User: How does a small protein grip a surface that is mostly greasy, with a few polar groups and an aspartate among the hydrocarbon? The target is a MurR/RpiR family transcriptional regulator from Streptomyces, possibly just one domain, and the binder is a 65-residue minibinder.

Target: MEVLARAREVLAFGVGLSEIPARFLAMKMNRLGHPTRLVGAAGFLLADGLLGLRENDAVVIYAPARLTRELGVVIDHAQSVGAKTVLVTDSLGPAPAGRVDVTLPAVHSATGYTAEAFSSLLITDCLLLGVAARYRDSSTSHSKLLHTLRAALTPESHPTGRQPTRRRASQEDGS

Starting binder: SKEEEMRKFFEDAFDTVKELVKDFSDEEKREMREEIVRRFKEFNFSEGFDEEFLEEVLRELLKKI

This is the structural model for those sequences.
Amino acid sequence: MEVLARAREVLAFGVGLSEIPARFLAMKMNRLGHPTRLVGAAGFLLADGLLGLRENDAVVIYAPARLTRELGVVIDHAQSVGAKTVLVTDSLGPAPAGRVDVTLPAVHSATGYTAEAFSSLLITDCLLLGVAARYRDSSTSHSKLLHTLRAALTPESHPTGRQPTRRRASQEDGS
Amino acid sequence: SKEEEMRKFFEDAFDTVKELVKDFSDEEKREMREEIVRRFKEFNFSEGFDEEFLEEVLRELLKKI
Repeated sequence: MEVLARAREVLAFGVGLSEIPARFLAMKMNRLGHPTRLVGAAGFLLADGLLGLRENDAVVIYAPARLTRELGVVIDHAQSVGAKTVLVTDSLGPAPAGRVDVTLPAVHSATGYTAEAFSSLLITDCLLLGVAARYRDSSTSHSKLLHTLRAALTPESHPTGRQPTRRRASQEDGS
Repeated sequence: SKEEEMRKFFEDAFDTVKELVKDFSDEEKREMREEIVRRFKEFNFSEGFDEEFLEEVLRELLKKI
């Protein structure tokens, strides 16, 4: 949790079904006011996503079982720029332990698909609660802005009576 | 059995949750327990396990938090 809470920006990486928890993390982190980008692509799009990574950033990687070329590139690049890495994985936990800053085991069912995202989403919930508790001032400011933007997008919640000119009516009451 | 496999799966998945929340405040732990309950209900909506079985498993897992 502290790694993500202190980061300037978080990069969430996941491909295939692992994109689900990565996308969930990114959406919820941004709602807390904590800048987070989703990178679920491979090849040149992944390279574009990595170019902006800097020291004091963090990378959250959702990778269930296989150390792909892309995963190796992400880890190596994060290390080279001084960004912290968090790996959420079922089978890779022991293997990359010396190459990432934090490894979070997310076990899979033997059948694979029925509960595949359940473990990763629970872990993501824990991360989000930990970040929210540590970045209270920033998340409060973003929550207020989000409510304002949603109100502006909702026709029934934006009556004309909310204009600033109402102050003159309250002056009349002094009375 | 299918229930025994699922219980083991939940127990293993919660080992990581237990470690992540061990230093949470009492309020943060309460909030996490509420999220766990919600995810179990969503999971069962998809899977259709017996409600009594899942309630028992959930109670056991929440003691770890």

Model: It has to cover the nonpolar surface without crowding it or stranding polar groups away from water. Here two binder helices and their connecting loop lie against a site running mainly from the target's L104 to A133. All structures and effects on binding discussed here are computed, not measured.

User: The starting design is our baseline. What happens in the first trial, with binder mutations F10Y, L20F and E31R?

Model: They are predicted to weaken binding greatly. In the baseline, F10 meets the target's F118, E31 meets L129, and L20 nestles among M1, L104, I123 and C126. The variant has no reliable placement, so the cause stays open.

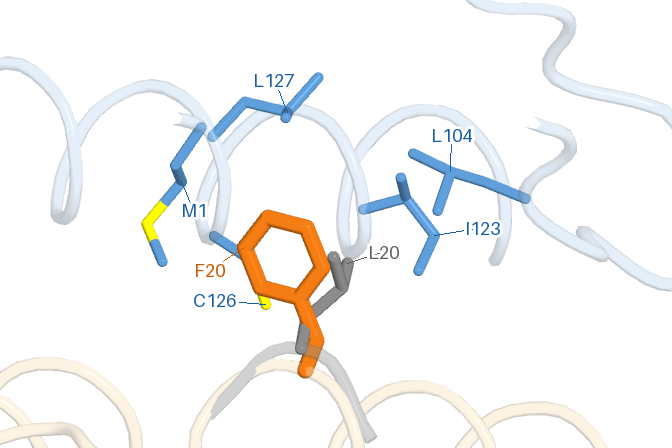
L20F beside target M1, L104, I123 and C126, with the old side chain gray, the new one orange and target residues blue. Each close-up shows one of several predicted models, with close polar atoms joined by dashes; the text follows the consensus of the predictions, so the two can differ.

User: What about D12A, L20M and V21I?

Model: The prediction is essentially unchanged, so the baseline stays. A12 still touches the target's V107, and I21 still touches C126. M20 trades target M1 for L127 while keeping its other neighbours, suggesting that a flexible nonpolar chain can stand in for leucine.

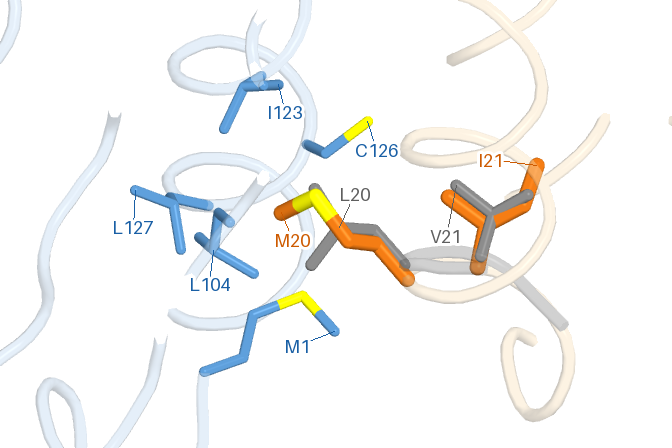
L20M and V21I near target L104, I123, C126 and L127.

User: And F9L, A13V and F43Y?

Model: That trial comes out behind in the prediction. On the first helix, V13 reaches the target's L122 and I123, but the smaller L9 gives up S109 and A115. On the second, Y43 leaves target A115 and F118. Thinner coverage of that patch may outweigh the valine's gains.

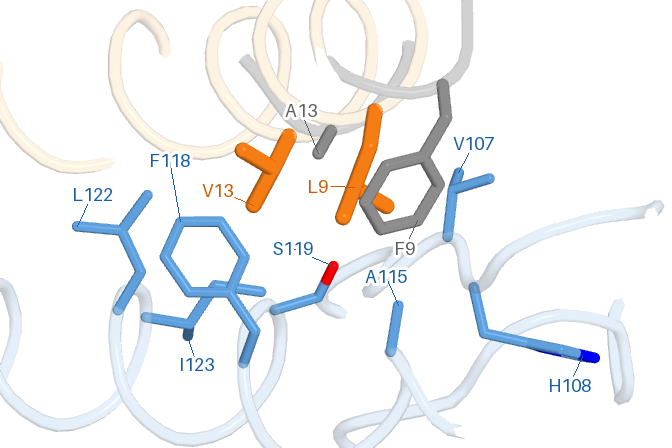
F9L and A13V with target V107, A115, F118, L122 and I123.

User: How do D12T, L20F and E47Q fare?

Model: The modelled interface deteriorates sharply. T12 keeps the target's V107, and Q47 gains a hydrogen bond to T114. However, F20 gives up L104 and I123 as it reaches L127, and the binder's F14, T16 and V21 also lose contacts. The ring may be too bulky to let the first helix settle.

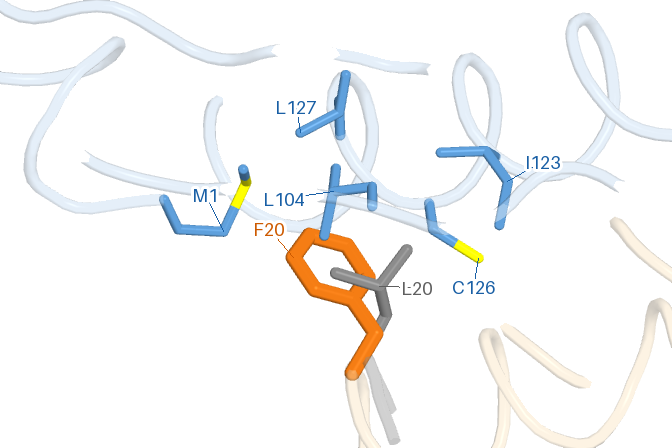
L20F among target M1, L104, I123, C126 and L127.

User: Suppose we try T16V, R39Y and E47Q.

Model: Binding is predicted to weaken severely, and the binder's position becomes uncertain. Valine lacks the hydroxyl suited to T16's hydrogen bond with the target's P105 backbone. Tyrosine lacks the charge behind R39's salt bridge to target D125. Either loss could matter.

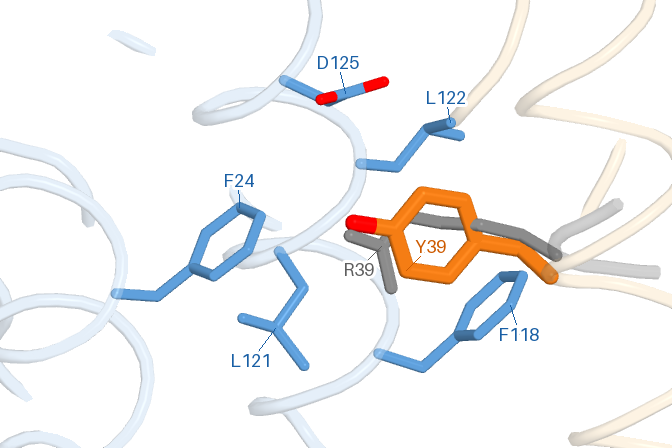
R39Y near target F118, L121, L122 and D125.

User: What of R39Y with F9Y and E28R?

Model: This falls far behind in the prediction, with no dependable arrangement to inspect. Besides removing R39's charge, it changes E28, beside the target's A133, and adds a hydroxyl to F9, which fits among V107, H108, S109, A115 and F118. Their separate effects are unknown.

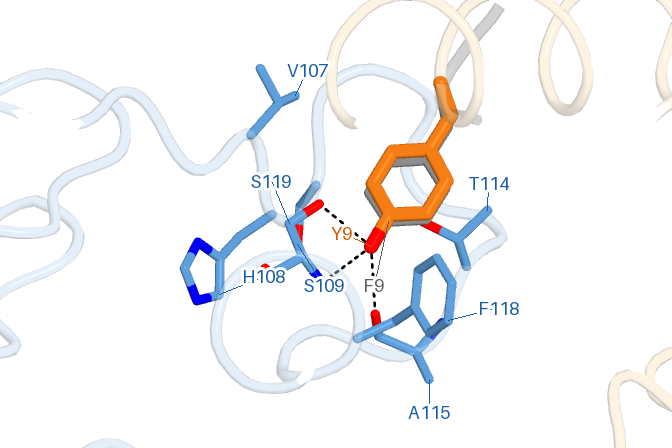
F9Y with target V107, H108, S109, A115 and F118.

User: What do E35R, F40L and F45L do?

Model: They are predicted to strengthen binding, and all are carried into a new baseline. E35 held a negative charge near the target's D125, whereas R35 forms a salt bridge with it and lies against L129. L40 keeps contact with target F118, and position 45 stays off the interface. Turning repulsion into attraction is the likeliest explanation, though the mutation isn't tested alone.

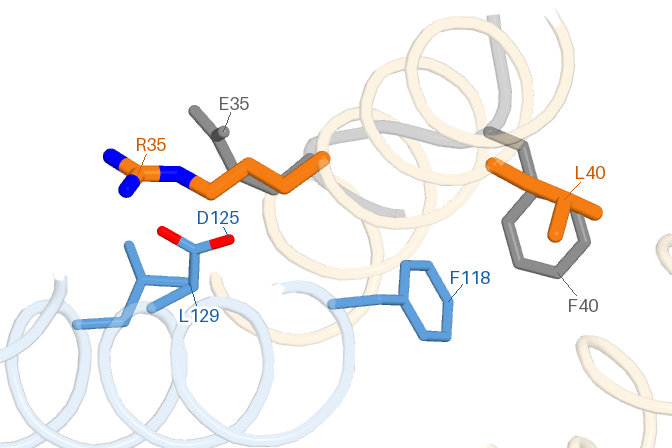
E35R and F40L facing target F118, D125 and L129.

User: From that baseline, how about F24L, M32K and R39L?

Model: The modelled interface deteriorates badly, leaving no trustworthy placement. The binder's loop residue F24 covered target M1, L129 and G130, while M32 lay across L122, D125, C126 and L129. Shrinking the former, charging the latter and removing R39's salt bridge could each be costly.

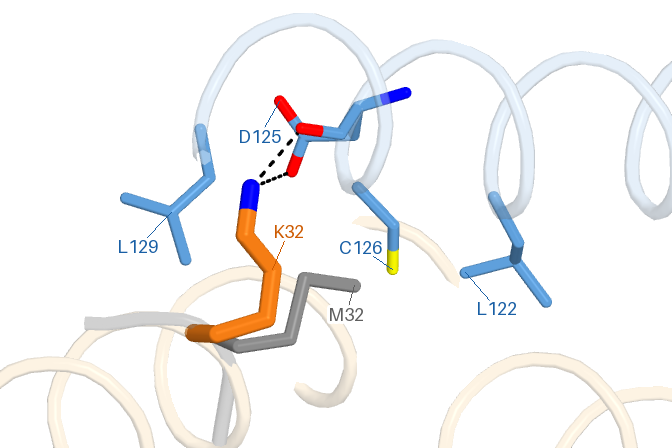
M32K near target L122, D125, C126 and L129.

User: And F14Y, M32I and S46H?

Model: These are predicted to weaken binding. Both Y14 and the shorter, branched I32 lose the target's L122. H46 gains a firmer contact with target T114, and the binder's V21 touches C126, but that apparently fails to offset uncovering the leucine.

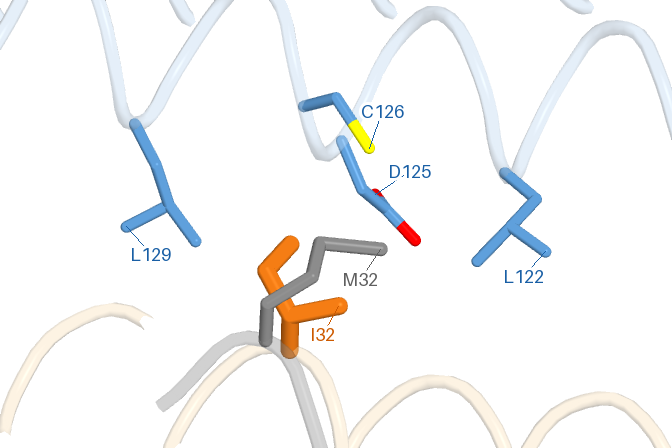
M32I beside target L122, D125, C126 and L129.

User: What happens with F24N, R39K and L40R?

Model: The trial comes out well behind in the prediction. K39 preserves the salt bridge to target D125, and R40 still touches F118. But the small, polar N24 abandons target M1, L129 and G130, and the binder's T16 loses its hydrogen bond. Keeping the charge at 39 is evidently not enough in this combination.

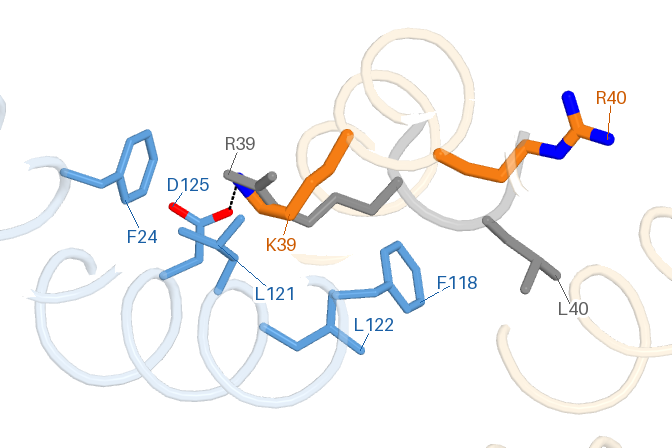
R39K and L40R near target F118, L121, L122 and D125.

User: Next, A13Y, F14K and F24Y?

Model: Predicted binding weakens markedly. Y13 reaches the target's L122 and I123, K14 lets go of L122, and Y24 loses M1 but hydrogen-bonds to the G130 backbone. The binder shifts, taking its F9 off target A115 and F118. A large ring replacing alanine may force that movement, despite the new contacts.

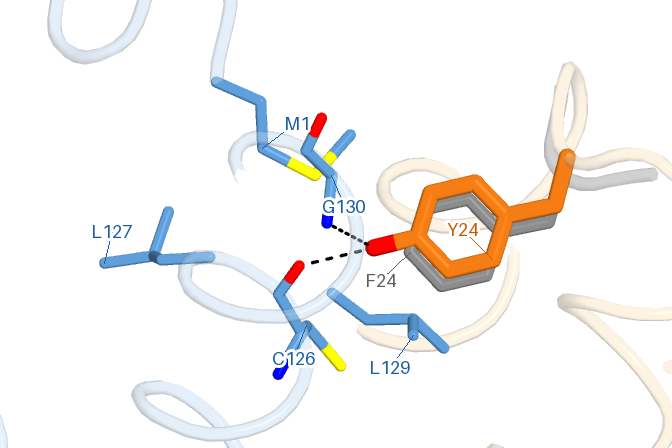
F24Y with target M1, L129 and G130.

User: How do T16I, F43M and S46E compare?

Model: The modelled interface deteriorates. I16 loses the target's L104 and the hydrogen bond to P105. M43 touches A115 in place of T114 and F118, and E46 makes no lasting contact. Losing the threonine's hydroxyl and the aromatic ring probably both count.

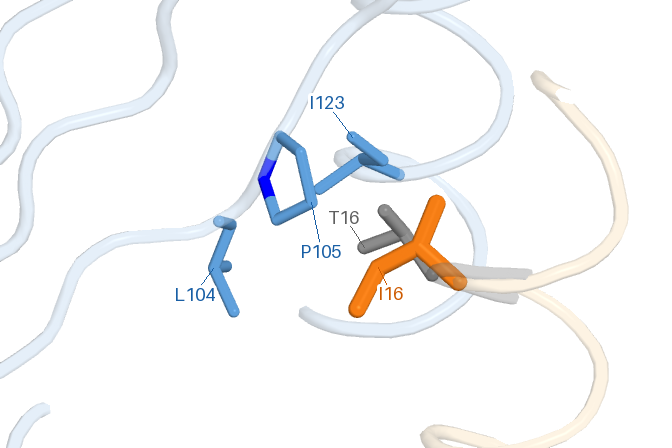
T16I against target L104, P105 and I123.

User: What about A13N, E28V and N44G?

Model: This trial comes out ahead in the prediction and becomes the baseline. A13 only grazed the target's V107 and S119, while N13 hydrogen-bonds to both, using the backbone of V107. V28 sits more loosely by target A133, and position 44 remains off the interface. Nonpolar contacts are both gained and lost elsewhere, so the amide finding polar partners is a plausible, though unproven, source of the gain.

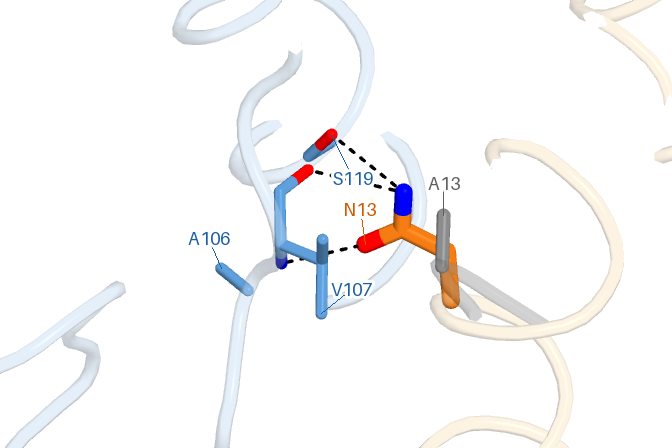
A13N with target A106, V107 and S119.

User: Building on that, R39L, L40F and F43H?

Model: The modelled interface deteriorates greatly. F40 settles against the target's F118 and L122, and H43 keeps A115 and F118. However, L39 touches only F118, surrendering L121, L122 and the D125 salt bridge. The binder's L20 and V21 also leave target C126. Extra nonpolar contact seems a poor substitute for the arginine.

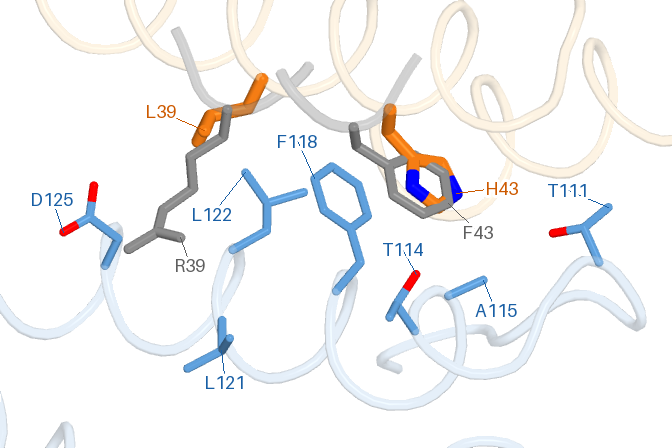
R39L and F43H near target A115, F118, L121, L122 and D125.

User: And L20S, R35H and E47M?

Model: They land far behind in the prediction, without a credible bound structure. Serine is probably too small and polar for L20's place among target M1, L104 and C126. Histidine, usually neutral, is unlikely to reproduce R35's salt bridge to target D125.

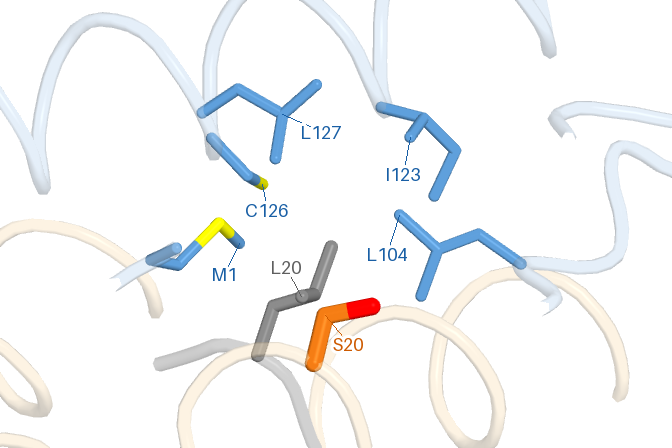
L20S among target M1, L104, I123 and C126.

User: What do K2E, T16Q and R39H give?

Model: A large weakening of binding is predicted. Position 2 stays clear of the target. Q16 loses the hydrogen bond to target P105, and H39 offers D125 a hydrogen bond instead of a salt bridge. The binder's N13 loses its hydrogen bonds too, suggesting that these polar contacts need precise geometry.

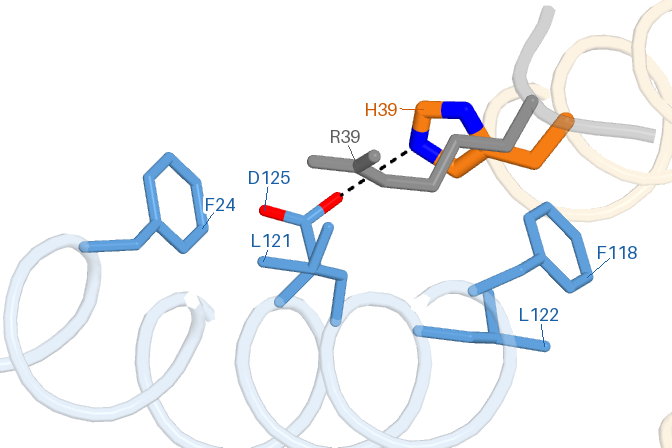
R39H with target F118, L122 and D125.

User: How about F10T, L20K and E47M?

Model: The modelled interface deteriorates steeply, and the binder can't be placed with certainty. T10 removes a ring that lay against the target's F118, and K20 would put a charge among target M1, L104 and C126. Both are plausible costs, while E47 had only brushed target T114.

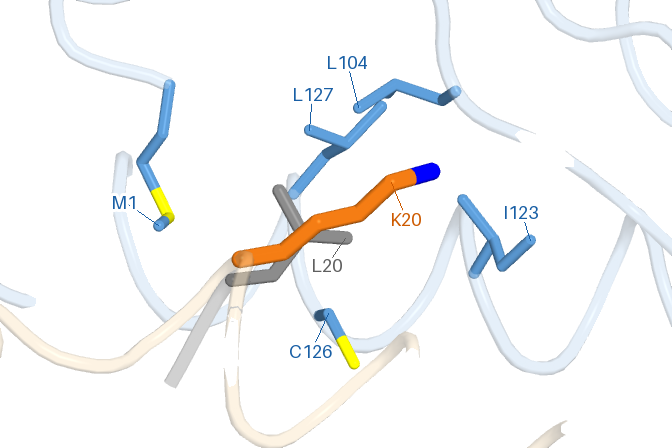
L20K, laid onto the earlier design's pose, near target M1, L104 and C126.

User: Which design is best overall?

Model: The one carrying A13N, E28V, E35R, F40L, N44G and F45L. It comes out far ahead of the start in the prediction, and its interface is modelled with confidence.

Final binder: SKEEEMRKFFEDNFDTVKELVKDFSDEVKREMRERIVRRLKEFGLSEGFDEEFLEEVLRELLKKI

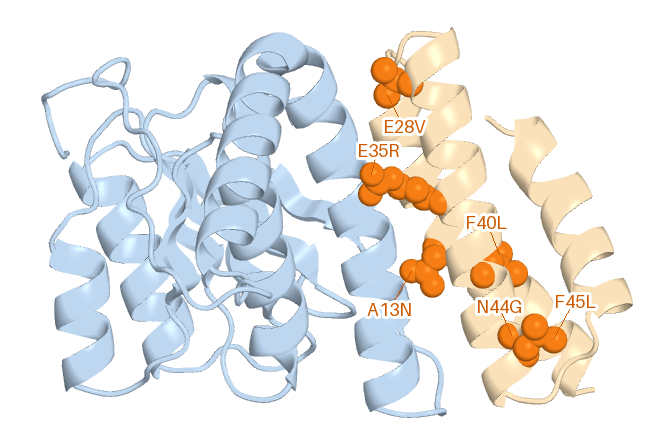
The final complex, with the target pale blue, the binder pale orange and side chains that differ from the start as orange spheres.

User: So what does this target want from a binder?

Model: The predictions favor a nonpolar face with well-placed polar groups, although every trial combines mutations, so individual preferences are inferences. Phenylalanines at binder positions 9, 10 and 43 gather around the target's F118. V17, L20, V21 and M32 surround target C126, and the loop's F24 covers M1, L129 and G130. Position 20 appears to suit leucine or methionine.

Among polar groups, the predictions favor asparagine at 13 for the target's V107 backbone and S119, threonine at 16 for the P105 backbone, and arginines at 35 and 39 for D125. They argue against a negative charge near that aspartate, bulky rings at 13 or 20, small polar or charged residues at 20, and replacing the binder's T16, F24 or R39.